# Mutating a minibinder against endoribonuclease YbeY

The target is endoribonuclease YbeY.

Target sequence: MVAVNNLSGLTVDKALIKKIAEVVLKSEKKISQDISIVLVDANKMKDLNQRYRRKNRLTDVLTFPELDIVVCPQAVKNNAKAAKATFKAELARVVIHGILHFLDYDHEAGEKEAEKMRAKEDRYFRNIVFNNK

Starting binder sequence: DPELDEFIDEIVDRFAPLLGITEEAFLRRLRRRLRRLRTKEAIAGEVLYALNFRMVLLGIYSEEKRRRFRRGLEEFVRSR

Predicted starting complex, target first:
Amino acid sequence: MVAVNNLSGLTVDKALIKKIAEVVLKSEKKISQDISIVLVDANKMKDLNQRYRRKNRLTDVLTFPELDIVVCPQAVKNNAKAAKATFKAELARVVIHGILHFLDYDHEAGEKEAEKMRAKEDRYFRNIVFNNK
Amino acid sequence: DPELDEFIDEIVDRFAPLLGITEEAFLRRLRRRLRRLRTKEAIAGEVLYALNFRMVLLGIYSEEKRRRFRRGLEEFVRSR
Repeated sequence: MVAVNNLSGLTVDKALIKKIAEVVLKSEKKISQDISIVLVDANKMKDLNQRYRRKNRLTDVLTFPELDIVVCPQAVKNNAKAAKATFKAELARVVIHGILHFLDYDHEAGEKEAEKMRAKEDRYFRNIVFNNK
Repeated sequence: DPELDEFIDEIVDRFAPLLGITEEAFLRRLRRRLRRLRTKEAIAGEVLYALNFRMVLLGIYSEEKRRRFRRGLEEFVRSR
């Protein structure tokens, strides 16, 4: 079950986010997994990053294992602009990243494991952007 | 462990509503996480962490609420 809750104050396509998450969950054979994705504004994300990561700055996504994947649409917009990508494409990348880390949080053991995670993220990104818009 | 399962239900049912935390999907995930823990102390620590996090996320957090919640949680655990 994928729940999407938009607390950010920005209009965001929640159905797209849910679809992306369900595609990744199905391919990972975790479709029955309960996932919560919460969209927050920039002030909230900065507050969360400071409280739980000790970083006094904005970020686009934070993953809290078995709790929530927290996404900041404003930060996604900023990063999309900087990367010269659409908001939709950057949002997809962030959601894929969040889901994969939520499912396999303890896999980060070294450079080779990080490379495997990035390769999987790239594969889902290409499939979703190419096949599902 | 039936005793820990009962403790989980009691602690979540008592504190989540008092803090304004009512979303069933969140509480279901929290209970699942708590069932993997082996002691009342570990369960209480995780409840403290998860509900404070949820209050911050929902914008209903305050330092006063955090202090009262922690104190109430400690008393609850001590009485069990």

Every structure and outcome here comes from a computational prediction, and none has been measured in an assay.

## Variant 1: Arg33Gln and Val56Gly

In binder helix 2, Arg33 hydrogen-bonds to the backbone of target Pro65 and rests against Glu66. In helix 3, Val56 touches target Arg51, and its backbone hydrogen-bonds to Lys44.

Computed binding goes down, so the starting design remains the running best. The model cannot place the variant reliably. Glycine may weaken the helix, and glutamine lacks arginine's reach and charge, so either could be responsible.

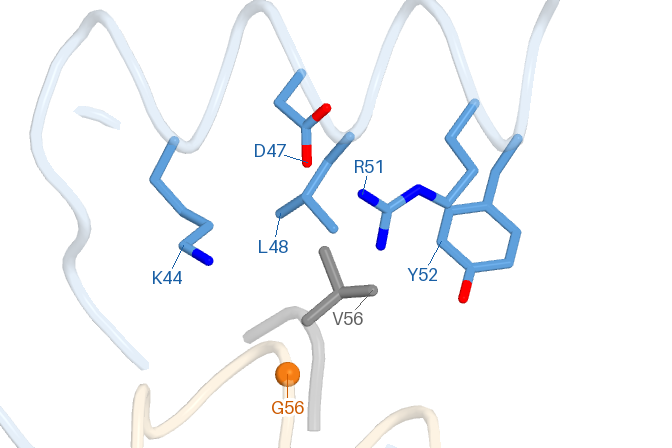
Val56Gly, with the old residue gray, the new one orange, and target Lys44, Asp47, Leu48, Arg51 and Tyr52 blue. In every panel, a dashed line is a polar contact in that particular model; the text follows the consensus of the predictions, so the two can differ.

## Variant 2: Pro2Ala and Tyr61Asp

Binder Pro2, in helix 1, has no consistent target contact, and loop residue Tyr61 only grazes target Arg51.

The pair is predicted to be harmless but brings no gain and is dropped. Asp61 forms a salt bridge with target Arg51, perhaps offset by the like charge of binder Arg66, now close to the same residue.

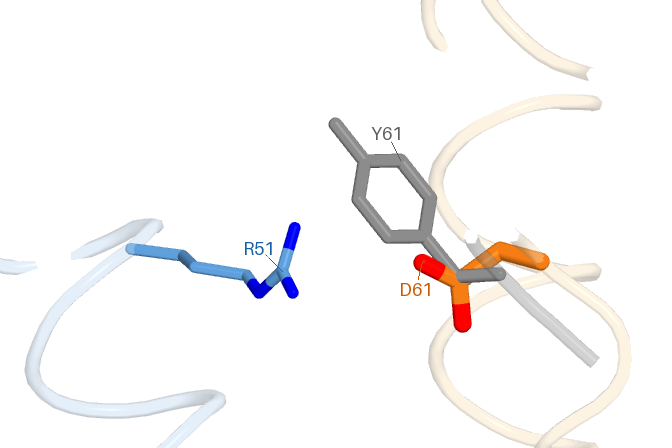
Tyr61Asp beside target Arg51.

## Variant 3: Thr22Asp and Val56Pro

Binder Thr22 lies in a loop without a steady partner, whereas Val56 contacts target Lys44 and Arg51.

This variant scores far below the running best and is discarded. Its position on the target is uncertain. Proline, which lacks the amide hydrogen needed within a helix, plausibly distorts helix 3, although its effect is not isolated.

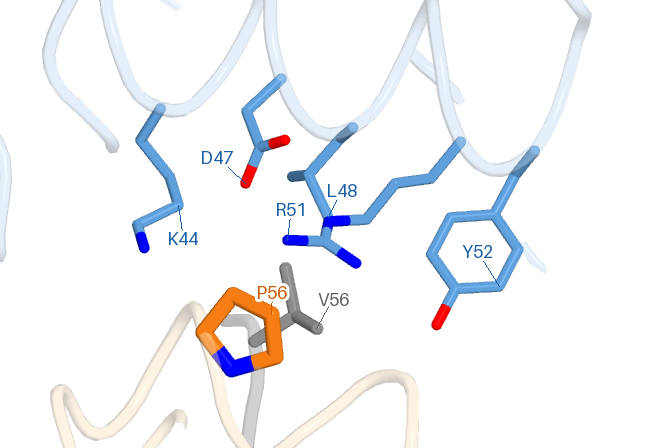
Val56Pro laid onto the earlier design's pose, near target Lys44, Leu48 and Arg51.

## Variant 4: Ala44Glu and Tyr49Trp

Both positions belong to binder helix 3. Ala44 makes no lasting contact, while Tyr49 lies against target Tyr52 and Leu67.

Computed binding goes up, and both mutations enter the running best. Trp49 keeps those partners and adds target Phe64, while binder Arg29 gains contact with target Glu66. Since Glu44 finds no partner, fuller coverage of the hydrophobic patch is the likelier explanation.

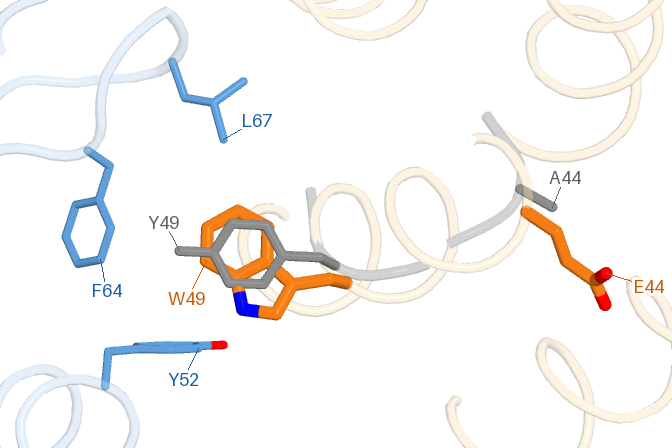
Tyr49Trp and Ala44Glu, with target Tyr52, Phe64 and Leu67.

## Variant 5: Arg54Lys and Val56Thr

Arg54, in binder helix 3, forms a salt bridge with target Asp68. Val56 meets target Lys44 and Arg51.

Together the mutations are predicted to destabilize the complex, and neither is retained. Lys54 preserves the bridge and Thr56 the backbone bond, but packing on target Arg51 disappears, as does the bridge from binder Arg32 to target Asp34. Lysine may be an imperfect substitute for arginine, though the contacts do not settle the cause.

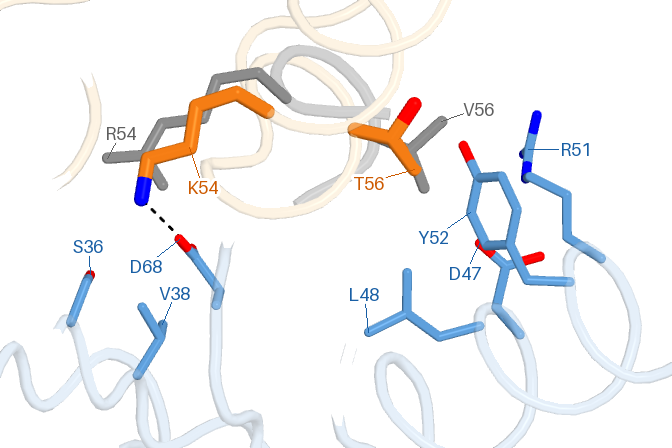
Val56Thr and Arg54Lys, with target residues including Arg51, Tyr52 and Asp68.

## Variant 6: Arg29Leu and Arg54Gln

Both binder arginines form salt bridges with target Asp68. Arg29, in helix 2, also touches target Asp34 and Glu66 and hydrogen-bonds to the Leu67 backbone.

By the model, the variant is far less likely to bind, and it is set aside. No dependable arrangement emerges. Removing both positive charges probably leaves this acidic part of the target poorly matched.

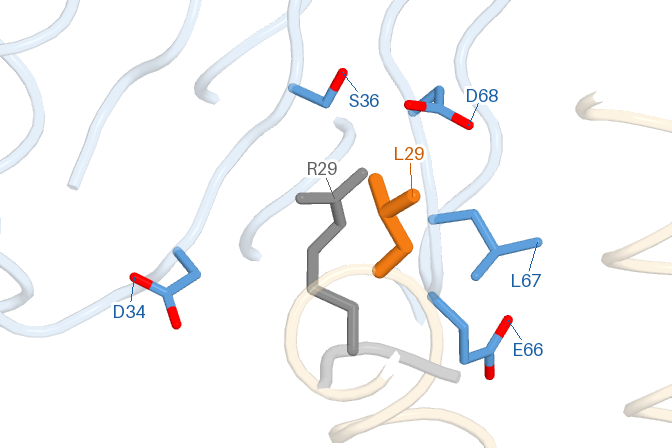
Arg29Leu among target Asp34, Ser36, Glu66, Leu67 and Asp68.

## Variant 7: Phe26Leu and Arg33Met

In binder helix 2, Phe26 brushes target Leu67 and Asp68. Arg33 bonds to the target's Pro65 backbone and lies against Glu66 and Leu67.

The pair scores below the running best and is dropped. Leu26 remains peripheral, and Met33 touches target Glu66 but cannot donate arginine's hydrogen bond. Binder Arg29 also loses its bridge to target Asp68. These polar losses may outweigh new packing against target Asp34 and Phe102.

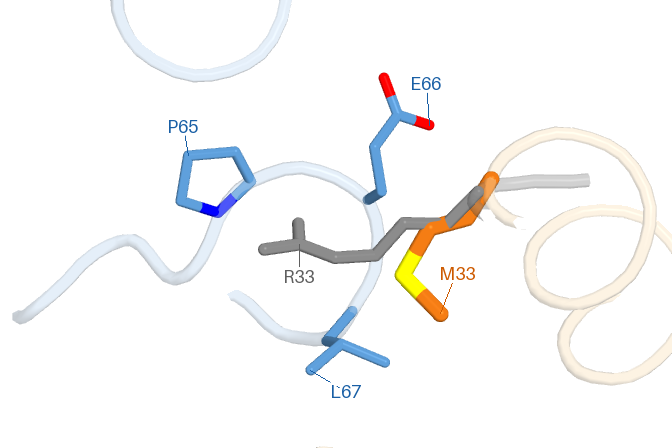
Arg33Met beside target Pro65, Glu66 and Leu67.

## Variant 8: Phe26Trp and Val56Thr

Binder Phe26 sits just within reach of target Leu67 and Asp68, while Val56 contacts target Lys44 and Arg51.

The mutations are predicted to stabilize the complex, and both are carried forward. Trp26 packs against target Leu67 and hydrogen-bonds to Asp68, which phenylalanine's ring cannot do. Thr56 keeps the backbone bond. The gain comes despite lost salt bridges from binder Arg29 and Arg32. Trp26 is the likelier contributor, though it is never tested alone.

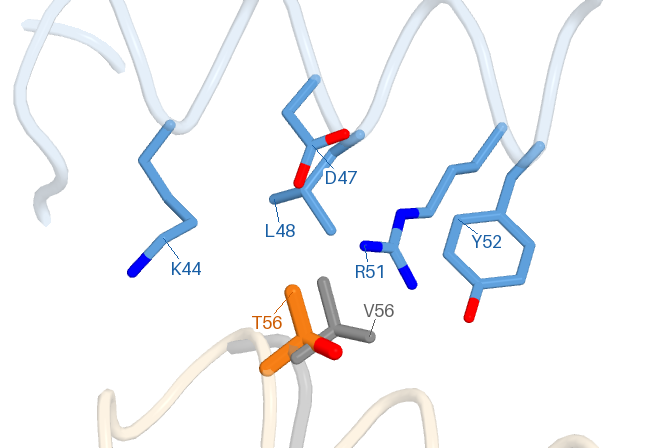
Val56Thr near target Lys44, Leu48, Arg51 and Tyr52.

## Variant 9: Trp49Tyr and Thr56Pro

Binder Trp49 covers target Tyr52, Phe64 and Leu67, and the Thr56 backbone bonds to target Lys44.

Computed binding goes down sharply, leaving the running best unchanged. The model finds no trustworthy placement. Tyrosine at 49 is compatible with the starting complex, so suspicion again falls on proline disrupting helix 3.

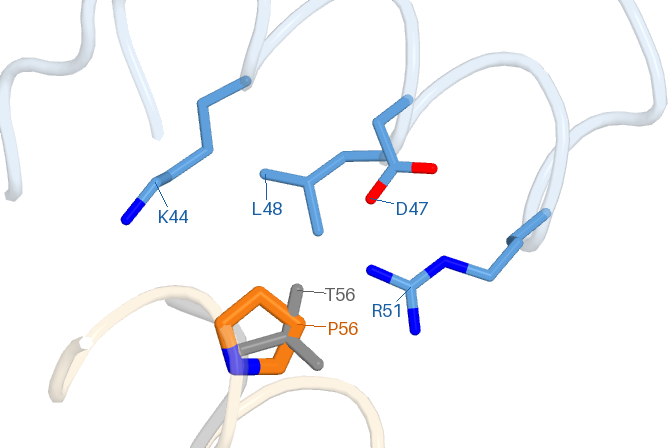
Thr56Pro near target Lys44, Asp47, Leu48 and Arg51.

## Variant 10: Asn52Trp and Leu57Arg

In binder helix 3, Asn52 lightly touches target Tyr52, and Leu57 nestles against target Val38, Asp68 and Val70.

The pair is predicted to be very harmful and is discarded. Without a reliable complex, the cause is conjecture: arginine may bury a charge against the valines, or tryptophan may crowd the interface.

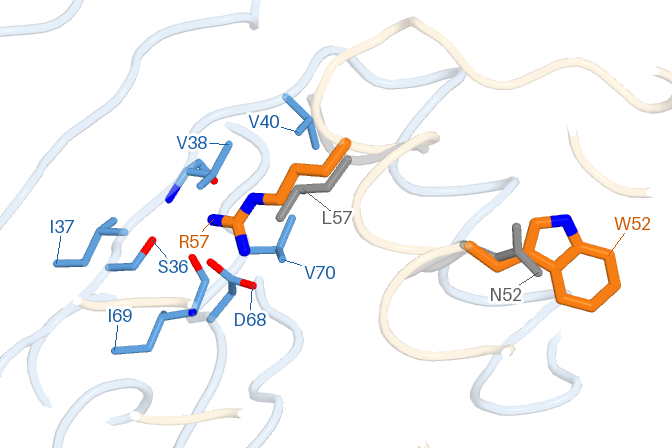
Leu57Arg and Asn52Trp laid onto the earlier design's pose, with target Val38, Asp68 and Val70.

## Variant 11: Phe53Tyr and Glu74Arg

Phe53, in binder helix 3, contacts target Leu48, Tyr52, Phe64 and Asp68. Glu74, in helix 4, has no regular partner.

The variant scores about level with the running best and is not adopted. Tyr53 keeps the packing, adds target Leu67, and hydrogen-bonds to Asp68 and, through backbone, Tyr52. Binder Arg74 stays unengaged. The new bonds may merely repay the cost of removing water from the hydroxyl.

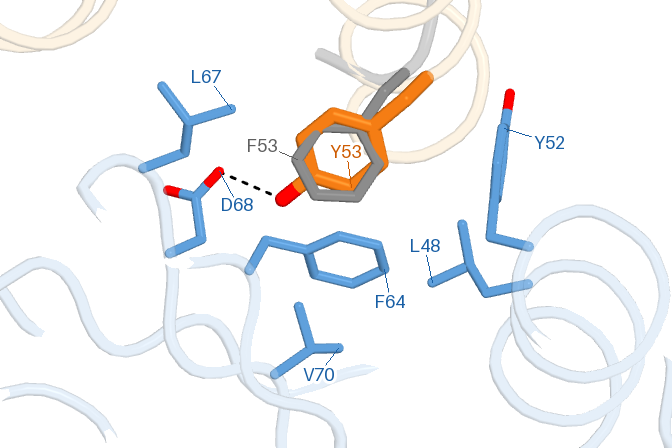
Phe53Tyr among target Leu48, Tyr52, Phe64, Leu67, Asp68 and Val70.

## Variant 12: Arg29Ile and Arg36Tyr

Binder Arg29 touches target Asp34 and Glu66 and bonds to the backbone of Glu66 and Leu67. Farther along helix 2, Arg36 forms a salt bridge with target Glu66.

Computed binding hardly moves, and the running best stands. Ile29 spreads across target Asp34, Ile35, Ser36, Glu66, Leu67 and Phe102, while Tyr36 leans on Glu66. Broader packing and new hydrogen bonds to target Asn5 and Gln33 seem to balance the lost polar contacts.

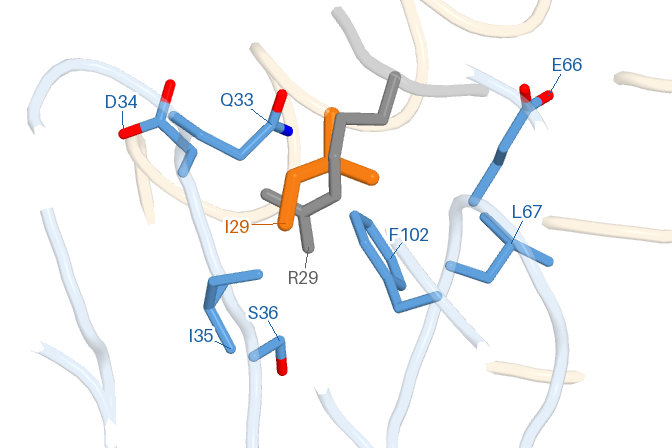
Arg29Ile with target residues including Asp34, Ile35, Leu67 and Phe102.

## Variant 13: Arg33Trp and Trp49Met

Binder Arg33 bonds to the backbone of target Pro65 and touches Leu67. Trp49 spans target Tyr52, Phe64 and Leu67.

These mutations are predicted to destabilize the complex greatly and are rejected. Trp33 rests on target Glu66 without the backbone bond, and Met49 keeps only target Tyr52 and Phe64. Losing that bond, along with both positions' contact with target Leu67, probably loosens the hold on this loop.

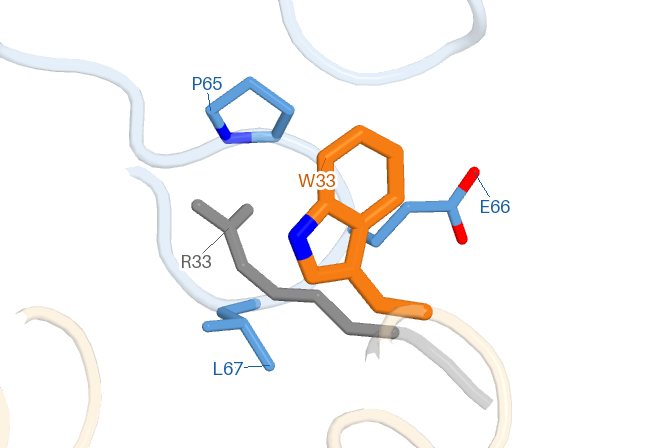
Arg33Trp beside target Pro65, Glu66 and Leu67.

## Variant 14: Arg28Tyr and Arg54Leu

Arg28, in binder helix 2, forms a salt bridge with target Asp34, as Arg54 does with target Asp68.

The result scores far below the running best, which is retained. The binder's placement becomes uncertain. Neither replacement can pair with a negative charge, which suggests that at least one of these bridges matters.

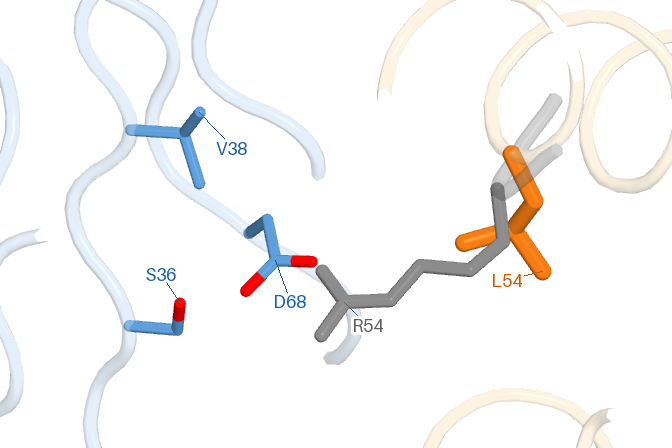
Arg54Leu near target Ser36, Val38 and Asp68.

## Variant 15: Trp26Arg and Arg54His

Binder Trp26 and Arg54 both engage target Asp68, and Trp26 also lies against target Leu67.

By the model, binding becomes far less likely, and the pair is dropped. No convincing complex is predicted. Histidine is shorter than arginine and mostly uncharged, and a new positive charge at 26 apparently cannot make up for the original bridge and ring.

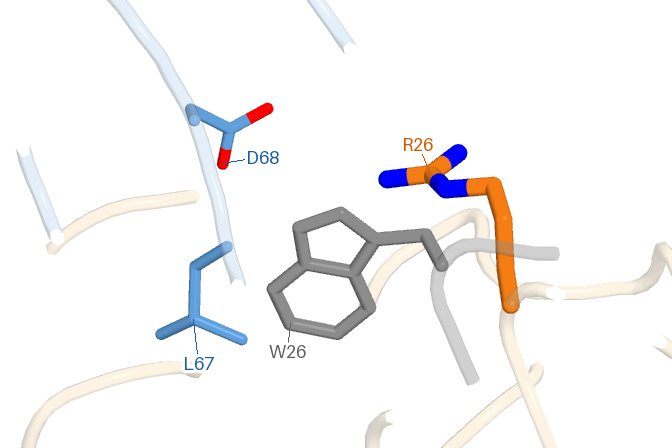
Trp26Arg laid onto the earlier design's pose, beside target Leu67 and Asp68.

## Variant 16: Arg32Lys and Trp49Phe

Arg32, in binder helix 2, now only skims target Gln33 and Glu66. Trp49 sits against target Tyr52, Phe64 and Leu67.

The pair is predicted to be helpful and joins the running best. Lys32 has no steady contact, and Phe49 keeps target Tyr52 and Phe64. Binder Arg33 and Ala50 now reach target Phe64, and Arg33 gains a salt bridge with target Glu66. A compact ring without tyrosine's hydroxyl may let these neighbors settle closer, though Lys32 could also contribute.

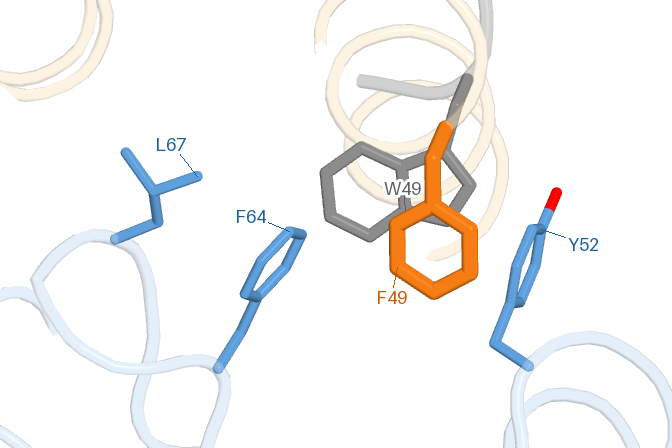
Trp49Phe with target Tyr52, Phe64 and Leu67.

## The final design: Phe26Trp, Arg32Lys, Ala44Glu, Tyr49Phe and Val56Thr

Variant 16 is the overall best. It scores far above the starting design, and its interface is predicted with confidence.

Final binder sequence: DPELDEFIDEIVDRFAPLLGITEEAWLRRLRKRLRRLRTKEAIEGEVLFALNFRMTLLGIYSEEKRRRFRRGLEEFVRSR

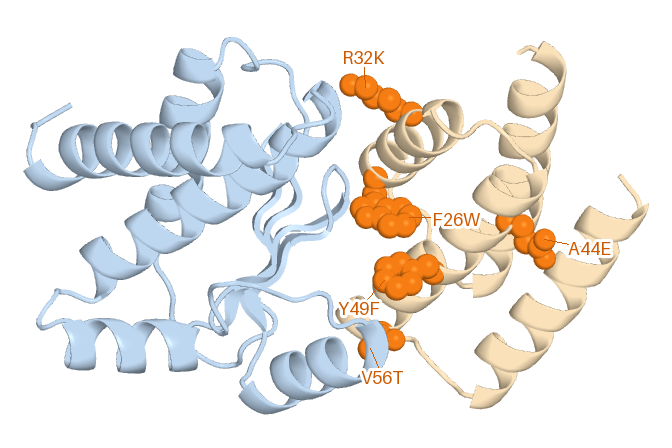
The final complex, with the target pale blue, the binder pale orange, and side chains that differ from the start as orange spheres.

## What YbeY wants from a binder

The predictions favor a hydrophobic face on binder helix 3. Position 49 suits an aromatic ring against target Tyr52 and Phe64, with phenylalanine in the best combination. Position 53 accepts phenylalanine or tyrosine against target Leu48, Tyr52 and Phe64, and Leu57 covers target Val38 and Val70. Valine or threonine at 56 preserves the backbone bond to target Lys44.

Around this face, the model favors positive charges and hydrogen-bond donors: Arg54 and Trp26 for target Asp68, Arg28 for target Asp34, and Arg33 for target Glu66 and the Pro65 backbone. Binder positions 29 and 36 are more permissive, accepting isoleucine and tyrosine together.

The predictions argue against proline or glycine at binder position 56, replacing Arg33 or Arg54, and arginine at 26 or 57. Because the mutations all come in pairs, warnings that recur across variants, as at 33, 54 and 56, carry the most weight.